# Changing an antibody Fv against a Bradyrhizobium DUF892 family protein

The target was a DUF892 family protein from Bradyrhizobium.

Target sequence: MSRSVELIVEGYVRLNDRDALEGILTHRQDLLRQLVAVTGVDPKQAIAQVSEEITIIEAGLATLVPE

Starting Fv, numbered sequentially along each chain: VH: EVQLVESGGGLVQPGGSLRLSCATSGFTFRSHWMSWVRQAPGKGLVWIGEVRYSNSNKNYTPSLKDQFTISRDNAKNTLYLQMNSLRAEDTAVYYCTRIPRPSVKSPAYAFDYWGQGTLVTVSS VL: DIQMTQSPSSLSASVGDRVTITCRASQDISKFLNWYQQKPGKAPKLLIYYADNLESGVPSRFSGSGSGTDFTFTISSLQPEDIATYYCQQDLSVPYTFGQGTKLEIK

Here is the predicted structure of the unmutated complex.
Amino acid sequence: MSRSVELIVEGYVRLNDRDALEGILTHRQDLLRQLVAVTGVDPKQAIAQVSEEITIIEAGLATLVPE
Amino acid sequence: EVQLVESGGGLVQPGGSLRLSCATSGFTFRSHWMSWVRQAPGKGLVWIGEVRYSNSNKNYTPSLKDQFTISRDNAKNTLYLQMNSLRAEDTAVYYCTRIPRPSVKSPAYAFDYWGQGTLVTVSS
Amino acid sequence: DIQMTQSPSSLSASVGDRVTITCRASQDISKFLNWYQQKPGKAPKLLIYYADNLESGVPSRFSGSGSGTDFTFTISSLQPEDIATYYCQQDLSVPYTFGQGTKLEIK
């Protein structure tokens, strides 16, 4: 759920843990790709949820201290 | 404008080592996966491997993974290719490439930008 | 590993001709297939991604189609500047692999 991802991102932002946030981002990007490619079933709700989670993770990454 | 500029190519003897660099500008380097692709003279394209957002996440063509190491320096916006134990069949133009961020509209891990390439020649 | 086989290996066509190149994957890759153009002495350039989406700035005479294992690249009306070698490439799974290329020449 979006609330769970928000809390996870908030925690890793406090830790300044870019590797953890990028790992979660990669996982969601891979999942998005597979959901878009699904045939026979229209997974609109799953696509929308994963897209929202990606946005949350990207926003968290944007707040980190520059390298 | 997105720019990828390879350097470090040249002549090397068999068994030798070489490190290629790819200087990047015009985009947020750390927000993209990066890749190396090579092309032997008159031959097709061969994917060497990729580094994702950090050096802890890399993938290689299996036959090349013992010989090549891809790395990135996000502070310098630079991609690297370390090549070891070079052989004549490693003679090629080596290209630096960018992988776009996937989206619902564009769910591909294509190579959307390429450098001009740097020639590596392995010869006695 | 997923093998990509292009057909034909080379072809000659006249300006204005419709040109078709095919690419076959050794397993189902859905629409995870991209097409590149490489002009002589130049780096490759992405033309088409996700089987049928045209990259920004690419002329509309280029198109792609297909899903699963069989894919088609089409130039609707060949122009002199389209002399190049064309490659397909799958991005479903690592290692990403290219077809062997199709060299296109003008008669």
């Amino acid at each position: 759920m979006s609330r769970s991802v928000e809390l996870i991102v908030e925690g890793y932002v406090r830790l300044n843990d870019r590797d953890a946030l990028e790992g979660i981002l990669t996982h969601r990007q891979d999942l998005l790709r597979q959901l878009v490619a699904v045939t026979g079933v229209d997974p609109k709700q799953a696509i929308a949820q994963v897209s929202e989670e990606i946005t949350i993770i990207e926003a968290g990454l944007a707040t980190l201290v520059p390298e | 404008e997105v720019q990828l500029v390879e350097s470090g190519g040249g002549l090397v003897q068999p068994g030798g080592s070489l490190r290629l660099s790819c200087a990047t500008s015009g985009f947020t380097f750390r927000s993209h996966w990066m890749s190396w692709v090579r092309q032997a003279p008159g031959k097709g394209l061969v994917w060497i491997g990729e580094v994702r957002y950090s050096n802890s996440n890399k993938n290689y063509t299996p036959s090349l993974k013992d010989q090549f190491t891809i790395s990135r320096d996000n502070a310098k916006n630079t991609l690297y290719l370390q090549m070891n134990s070079l052989r004549a069949e490693d003679t090629a133009v080596y290209y630096c490439t960018r992988i776009p961020r996937p989206s619902v509209k564009s769910p591909a891990y294509a190579f959307d930008y390429w450098g001009q390439g740097t020639l590596v020649t392995v010869s006695s | 590993d997923i093998q990509m086989t292009q057909s034909p290996s080379s072809l000659s066509a006249s300006v204005g001709d419709r040109v078709t190149i095919t690419c076959r994957a050794s397993q189902d890759i859905s629409k995870f297939l991209n097409w590149y153009q490489q002009k002589p002495g130049k780096a490759p350039k992405l033309l088409i991604y996700y089987a049928d989406n045209l990259e920004s700035g690419v002329p509309s005479r280029f198109s792609g189609s297909g899903s699963g294992t069989d894919f088609t690249f089409t130039i609707s009306s060949l122009q002199p500047e389209d002399i190049a070698t064309y490659y397909c490439q799958q991005d479903l799974s690592v290692p990403y692999t290219f077809g062997q290329g199709t060299k296109l020449e003008i008669k």

All structures and outcomes described here were predicted by a model, not measured in experiments.

## Heavy-chain P107D

Heavy-chain P107, in CDR-H3, rested against target R33 and V36, and its backbone hydrogen-bonded to R33. Aspartate here was predicted to weaken binding. The mutant could not be placed reliably, perhaps because proline had both shaped the loop and supplied a nonpolar surface.

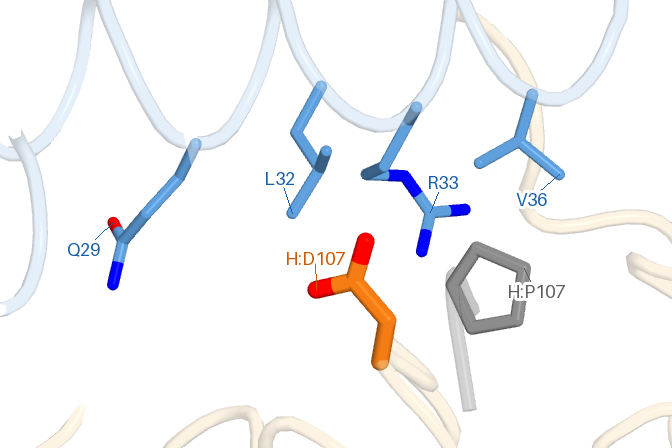
Heavy-chain P107D near target Q29, L32, R33 and V36, with the old side chain gray, the new one orange and target residues blue. Throughout, dashed lines are the polar contacts of just the one model drawn; the text goes by what most predictions agree on, which may be fewer bonds.

## Heavy-chain Y109V

Heavy-chain Y109 hydrogen-bonded to target D30 and lay against R33. With valine, predicted binding was essentially unchanged, and the starting design remained the current lead. Valine still touched R33 but lost the hydrogen bond. New salt bridges from heavy-chain R30 to target D19 and E22 may have offset this and other losses.

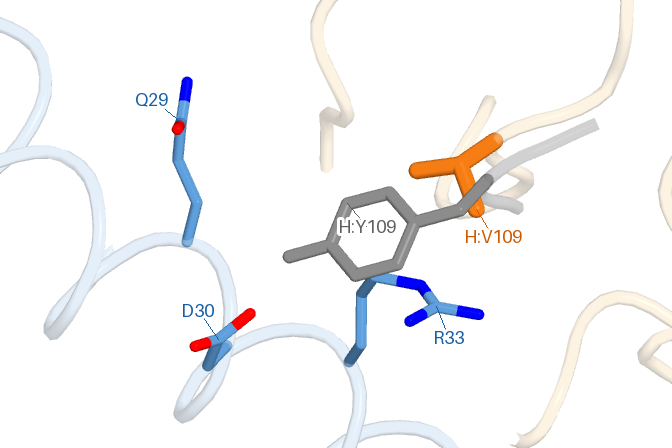
Heavy-chain Y109V with target Q29, D30 and R33.

## Heavy-chain S54D + Y109L

Heavy-chain S54, in CDR-H2, grazed target D19 and E22, while Y109 engaged target D30 and R33. The modelled interface deteriorated sharply, leaving no dependable pose. An aspartate beside two acidic residues could have been repelled, although the pairing prevented blaming either change alone.

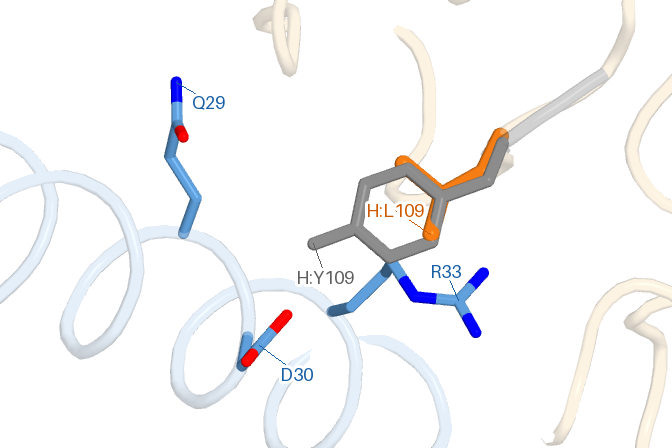
Heavy-chain Y109L, laid onto the earlier design's pose, with target Q29, D30 and R33.

## Heavy-chain R52N + P107Y

Heavy-chain R52 formed a salt bridge with target D30, and P107 sat against target R33 and V36. Replacing both was predicted to weaken binding greatly. The mutant's placement was uncertain, but asparagine cannot supply the positive charge, and tyrosine lacks proline's backbone constraint. Either loss could have mattered.

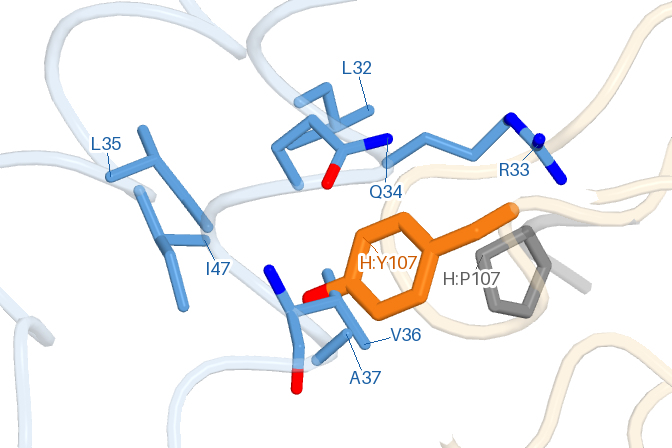
Heavy-chain P107Y, laid onto the earlier design's pose, with target L32 through A37 and I47.

## Heavy-chain R101D

Heavy-chain R101, in CDR-H3, made a salt bridge with target E58. Reversing its charge caused the modelled interface to deteriorate. Aspartate now sat close to E58, probably turning attraction into repulsion, and some packing against target L32, R33 and V36 disappeared.

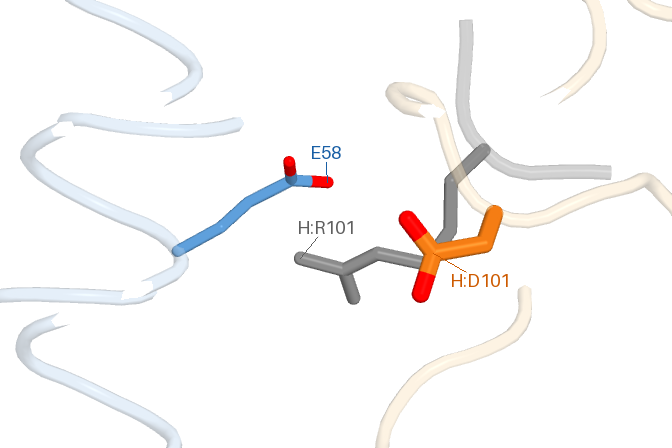
Heavy-chain R101D with target E58, the old binder laid onto the new pose.

## Heavy-chain W33F

Heavy-chain W33, in CDR-H1, leaned on target T26. Phenylalanine was predicted to strengthen binding, and this mutant became the current lead. The new ring only brushed target T26 and Q29, but heavy-chain Y53 gained packing against Q29. A smaller aromatic may have let its neighbours settle more closely onto the helix.

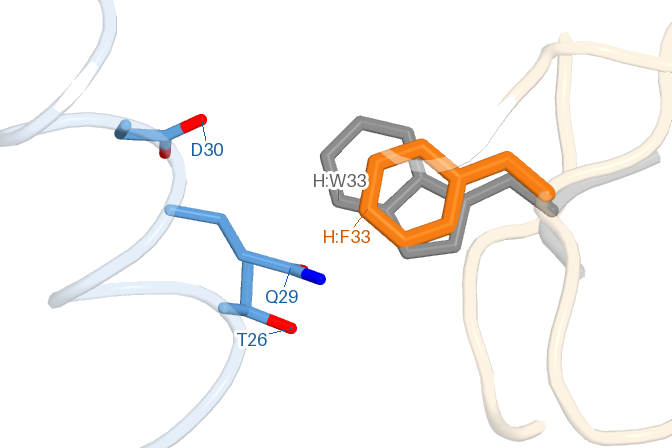
Heavy-chain W33F with target T26, Q29 and D30.

## Heavy-chain P102K

In the current lead, heavy-chain P102 lay against target Q29 and R33. With lysine, the modelled interface deteriorated severely. Lysine kept only the Q29 contact, and several light-chain contacts shifted. Likely causes included a looser CDR-H3 and an added positive charge near target R33.

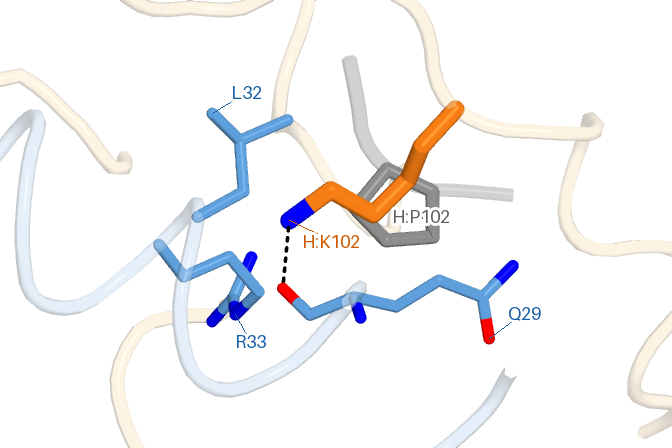
Heavy-chain P102K with target Q29, L32 and R33.

## Heavy-chain S103W

Heavy-chain S103 made only glancing contact with target L32. Tryptophan left predicted binding about the same and was not kept. It covered target Q29, L32, R33 and V36 and hydrogen-bonded to the Q29 backbone. However, heavy-chain R101 lost its salt bridge and both P102 and P107 lost packing on target R33, so the gains apparently cancelled against the losses.

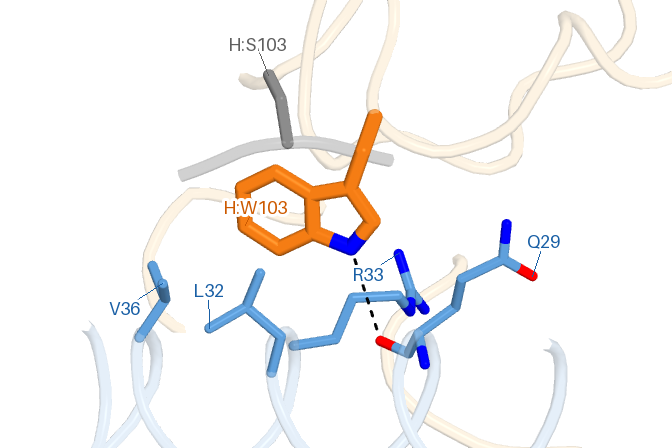
Heavy-chain S103W with target Q29, L32, R33 and V36.

## Heavy-chain R101Y

Heavy-chain R101 still paired with target E58. When it became tyrosine, the modelled interface improved, making this mutant the current lead. Tyrosine hydrogen-bonded to both target E58 and Q29 and packed against Q29, although heavy-chain P102 slipped off target R33. The position seemed to need a partner compatible with E58, but not necessarily a positive charge.

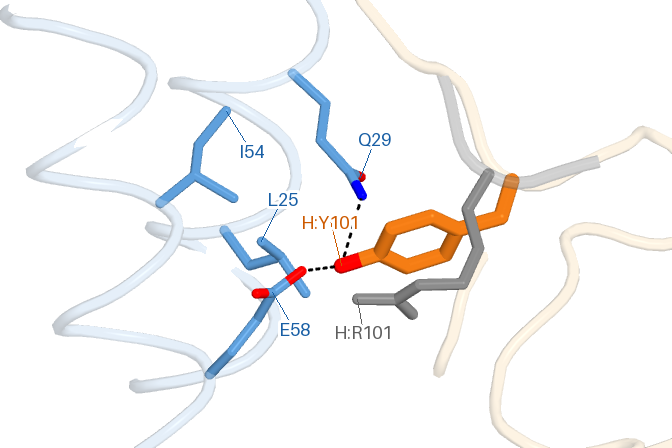
Heavy-chain R101Y with target L25, Q29, I54 and E58.

## Light-chain L92W

Light-chain L92, in CDR-L3, skimmed target R33 and Q34. Tryptophan made no appreciable difference to predicted binding, so the current lead stood. The larger ring reached target A37, but light-chain F32 lost that same contact and heavy-chain Y101 stopped packing on target Q29, suggesting an even trade.

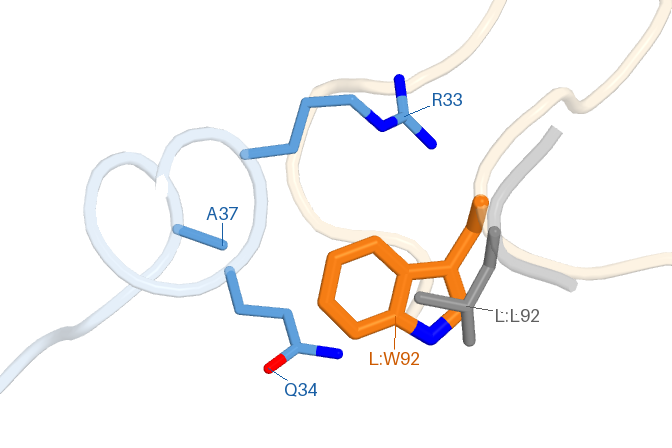
Light-chain L92W with target R33, Q34 and A37.

## Heavy-chain S54D + light-chain F32L

Heavy-chain S54 lay at the edge of target D19 and E22, while light-chain F32, in CDR-L1, pressed on target R33 and A37. Together the changes were predicted to weaken binding drastically, and no reliable arrangement emerged. Both mutants carrying S54D had fared this way, consistent with charge repulsion, though losing the aromatic ring could also have contributed.

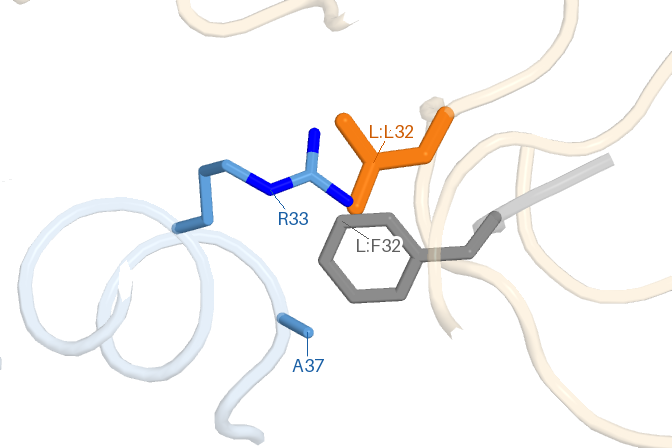
Light-chain F32L with target R33 and A37.

## Light-chain F32I + Y50D

Light-chain F32 covered target R33 and A37, and Y50, in CDR-L2, now only lightly touched target V36 and A37. The modelled interface deteriorated with this pair. Isoleucine preserved both contacts and aspartate formed a salt bridge with R33, but heavy-chain Y109 stopped packing on R33 and light-chain D91 lost its backbone hydrogen bond to it. The new bridge may have disturbed an already well-served arginine, though neither change was isolated.

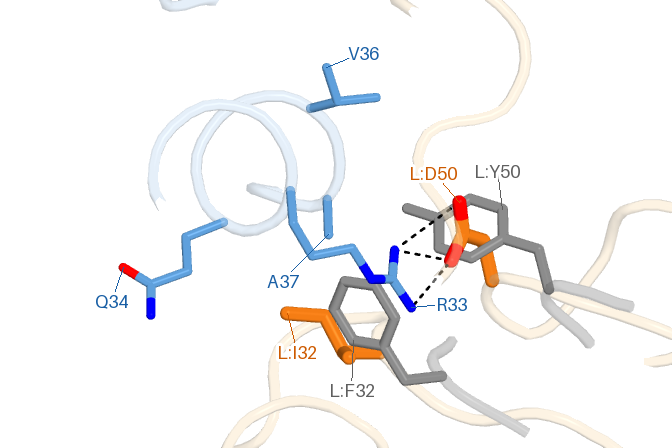
Light-chain F32I + Y50D with target R33, Q34, V36 and A37.

## Heavy-chain V104A

Heavy-chain V104 made nonpolar contacts with target L32 and V36. Trimming it to alanine left the modelled interface comparable, and the current lead was retained. Alanine still reached L32, which suggested that this position's contact with V36 was dispensable.

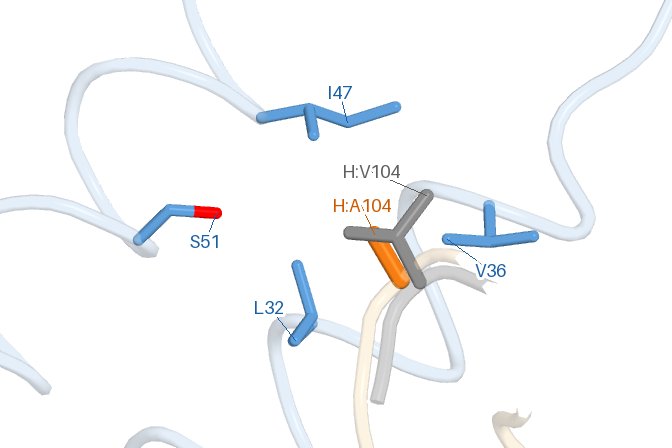
Heavy-chain V104A with target L32, V36, I47 and S51.

## Heavy-chain F33N

Heavy-chain F33 had just a light hold on target T26 and Q29. Asparagine was predicted to weaken binding substantially. It made no persistent target contact, and heavy-chain Y101 lost its packing on target Q29. The ring probably supported neighbouring binder residues, with phenylalanine fitting better than either bulky tryptophan or small, polar asparagine.

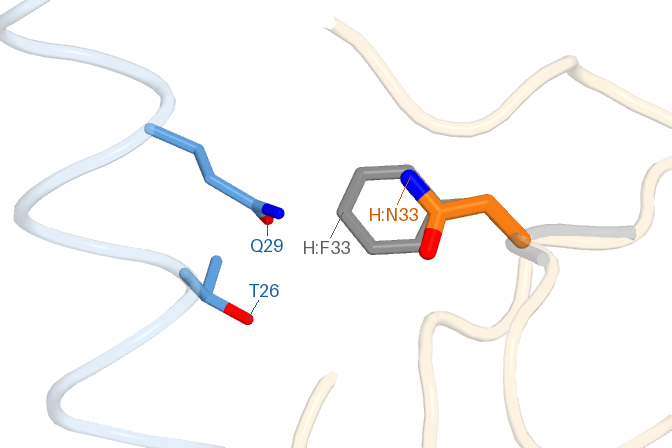
Heavy-chain F33N with target T26 and Q29.

## Light-chain Y50A

Light-chain Y50 sat at the fringe of target V36 and A37. On its replacement by alanine, the modelled interface deteriorated. Alanine did not consistently reach the target, so even loose cover of this nonpolar patch may have been useful.

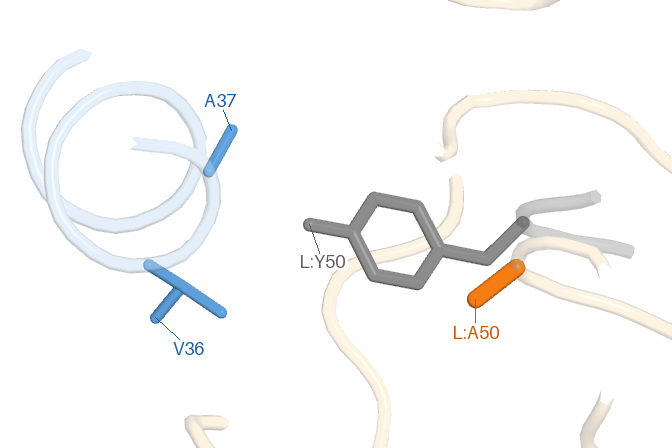
Light-chain Y50A with target V36 and A37.

## Light-chain Y50M + L92W

Light-chain Y50 brushed target V36 and A37, and L92 brushed target R33 and Q34. This combination was predicted to strengthen binding and became the current lead.

Methionine stayed in slight contact with V36. Tryptophan packed against Q34 and A37 and made a backbone hydrogen bond to R33. Light-chain S30 gained contact with target A37 as light-chain F32 lost it, and heavy-chain Y101 let go of target Q29. Since L92W alone had been neutral, the gain required Y50M, either by itself or in cooperation. Flexible, nonpolar methionine may have let the light chain seat better.

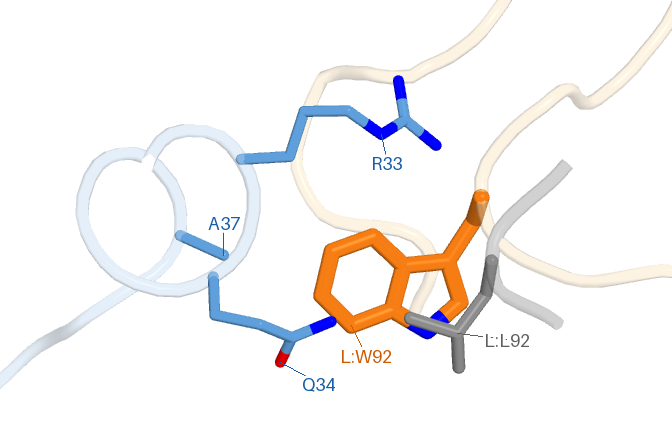
Light-chain L92W with target R33, Q34 and A37.

## Light-chain S30M

Light-chain S30, in CDR-L1, now rested on target A37. Methionine here was predicted to weaken binding markedly. It still touched A37, but light-chain W92 lost both its packing there and its backbone hydrogen bond to target R33. Despite gains elsewhere, the longer side chain seemed to have crowded the tryptophan out.

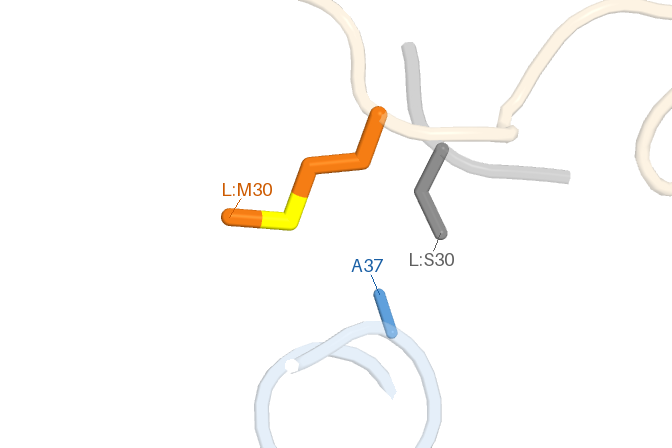
Light-chain S30M with target A37.

## What this target wants from a binder

The best design carried heavy-chain W33F + R101Y and light-chain Y50M + L92W. Its interface was confidently modelled, and its predicted binding was far stronger than at the start.

Final sequence: VH: EVQLVESGGGLVQPGGSLRLSCATSGFTFRSHFMSWVRQAPGKGLVWIGEVRYSNSNKNYTPSLKDQFTISRDNAKNTLYLQMNSLRAEDTAVYYCTRIPYPSVKSPAYAFDYWGQGTLVTVSS VL: DIQMTQSPSSLSASVGDRVTITCRASQDISKFLNWYQQKPGKAPKLLIYMADNLESGVPSRFSGSGSGTDFTFTISSLQPEDIATYYCQQDWSVPYTFGQGTKLEIK

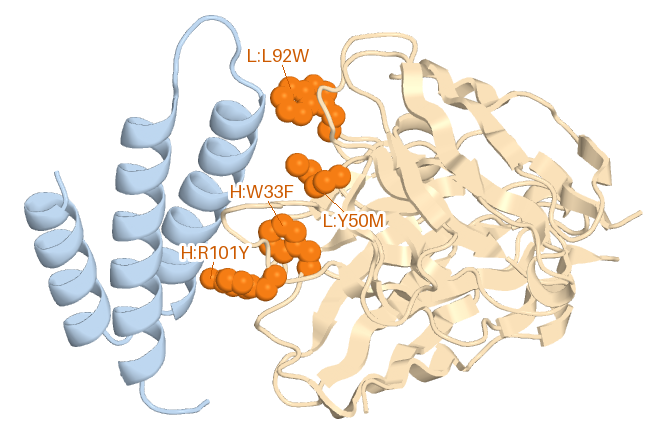
The final complex, with the target pale blue, the binder pale orange and side chains that differ from the start as orange spheres.

The predictions favored an interface centred on the target helix from E22 to A37, especially R33. That arginine was held by a salt bridge from light-chain D91, by backbone hydrogen bonds, and by the rings of heavy-chain P107 and Y109 and light-chain F32. Heavy-chain R52 paired with target D30, and heavy-chain Y53 covered target E22, L25 and Q29. The contributions of R52, Y53 and D91 were never tested individually.

In the heavy chain, the predictions favored prolines at 102 and 107, a medium-sized aromatic at 33, and tyrosine at 101 to hydrogen-bond with target E58. Positions 103, 104 and 109 each tolerated a substitution without benefit. In the light chain, they favored methionine at 50 together with tryptophan at 92, plus a small residue at 30 beside target A37.

They argued against acidic side chains facing target E58 and, less certainly, D19 and E22. They also disfavored shrinking heavy-chain 33 or light-chain 50 too far, and adding bulk that displaced existing contacts.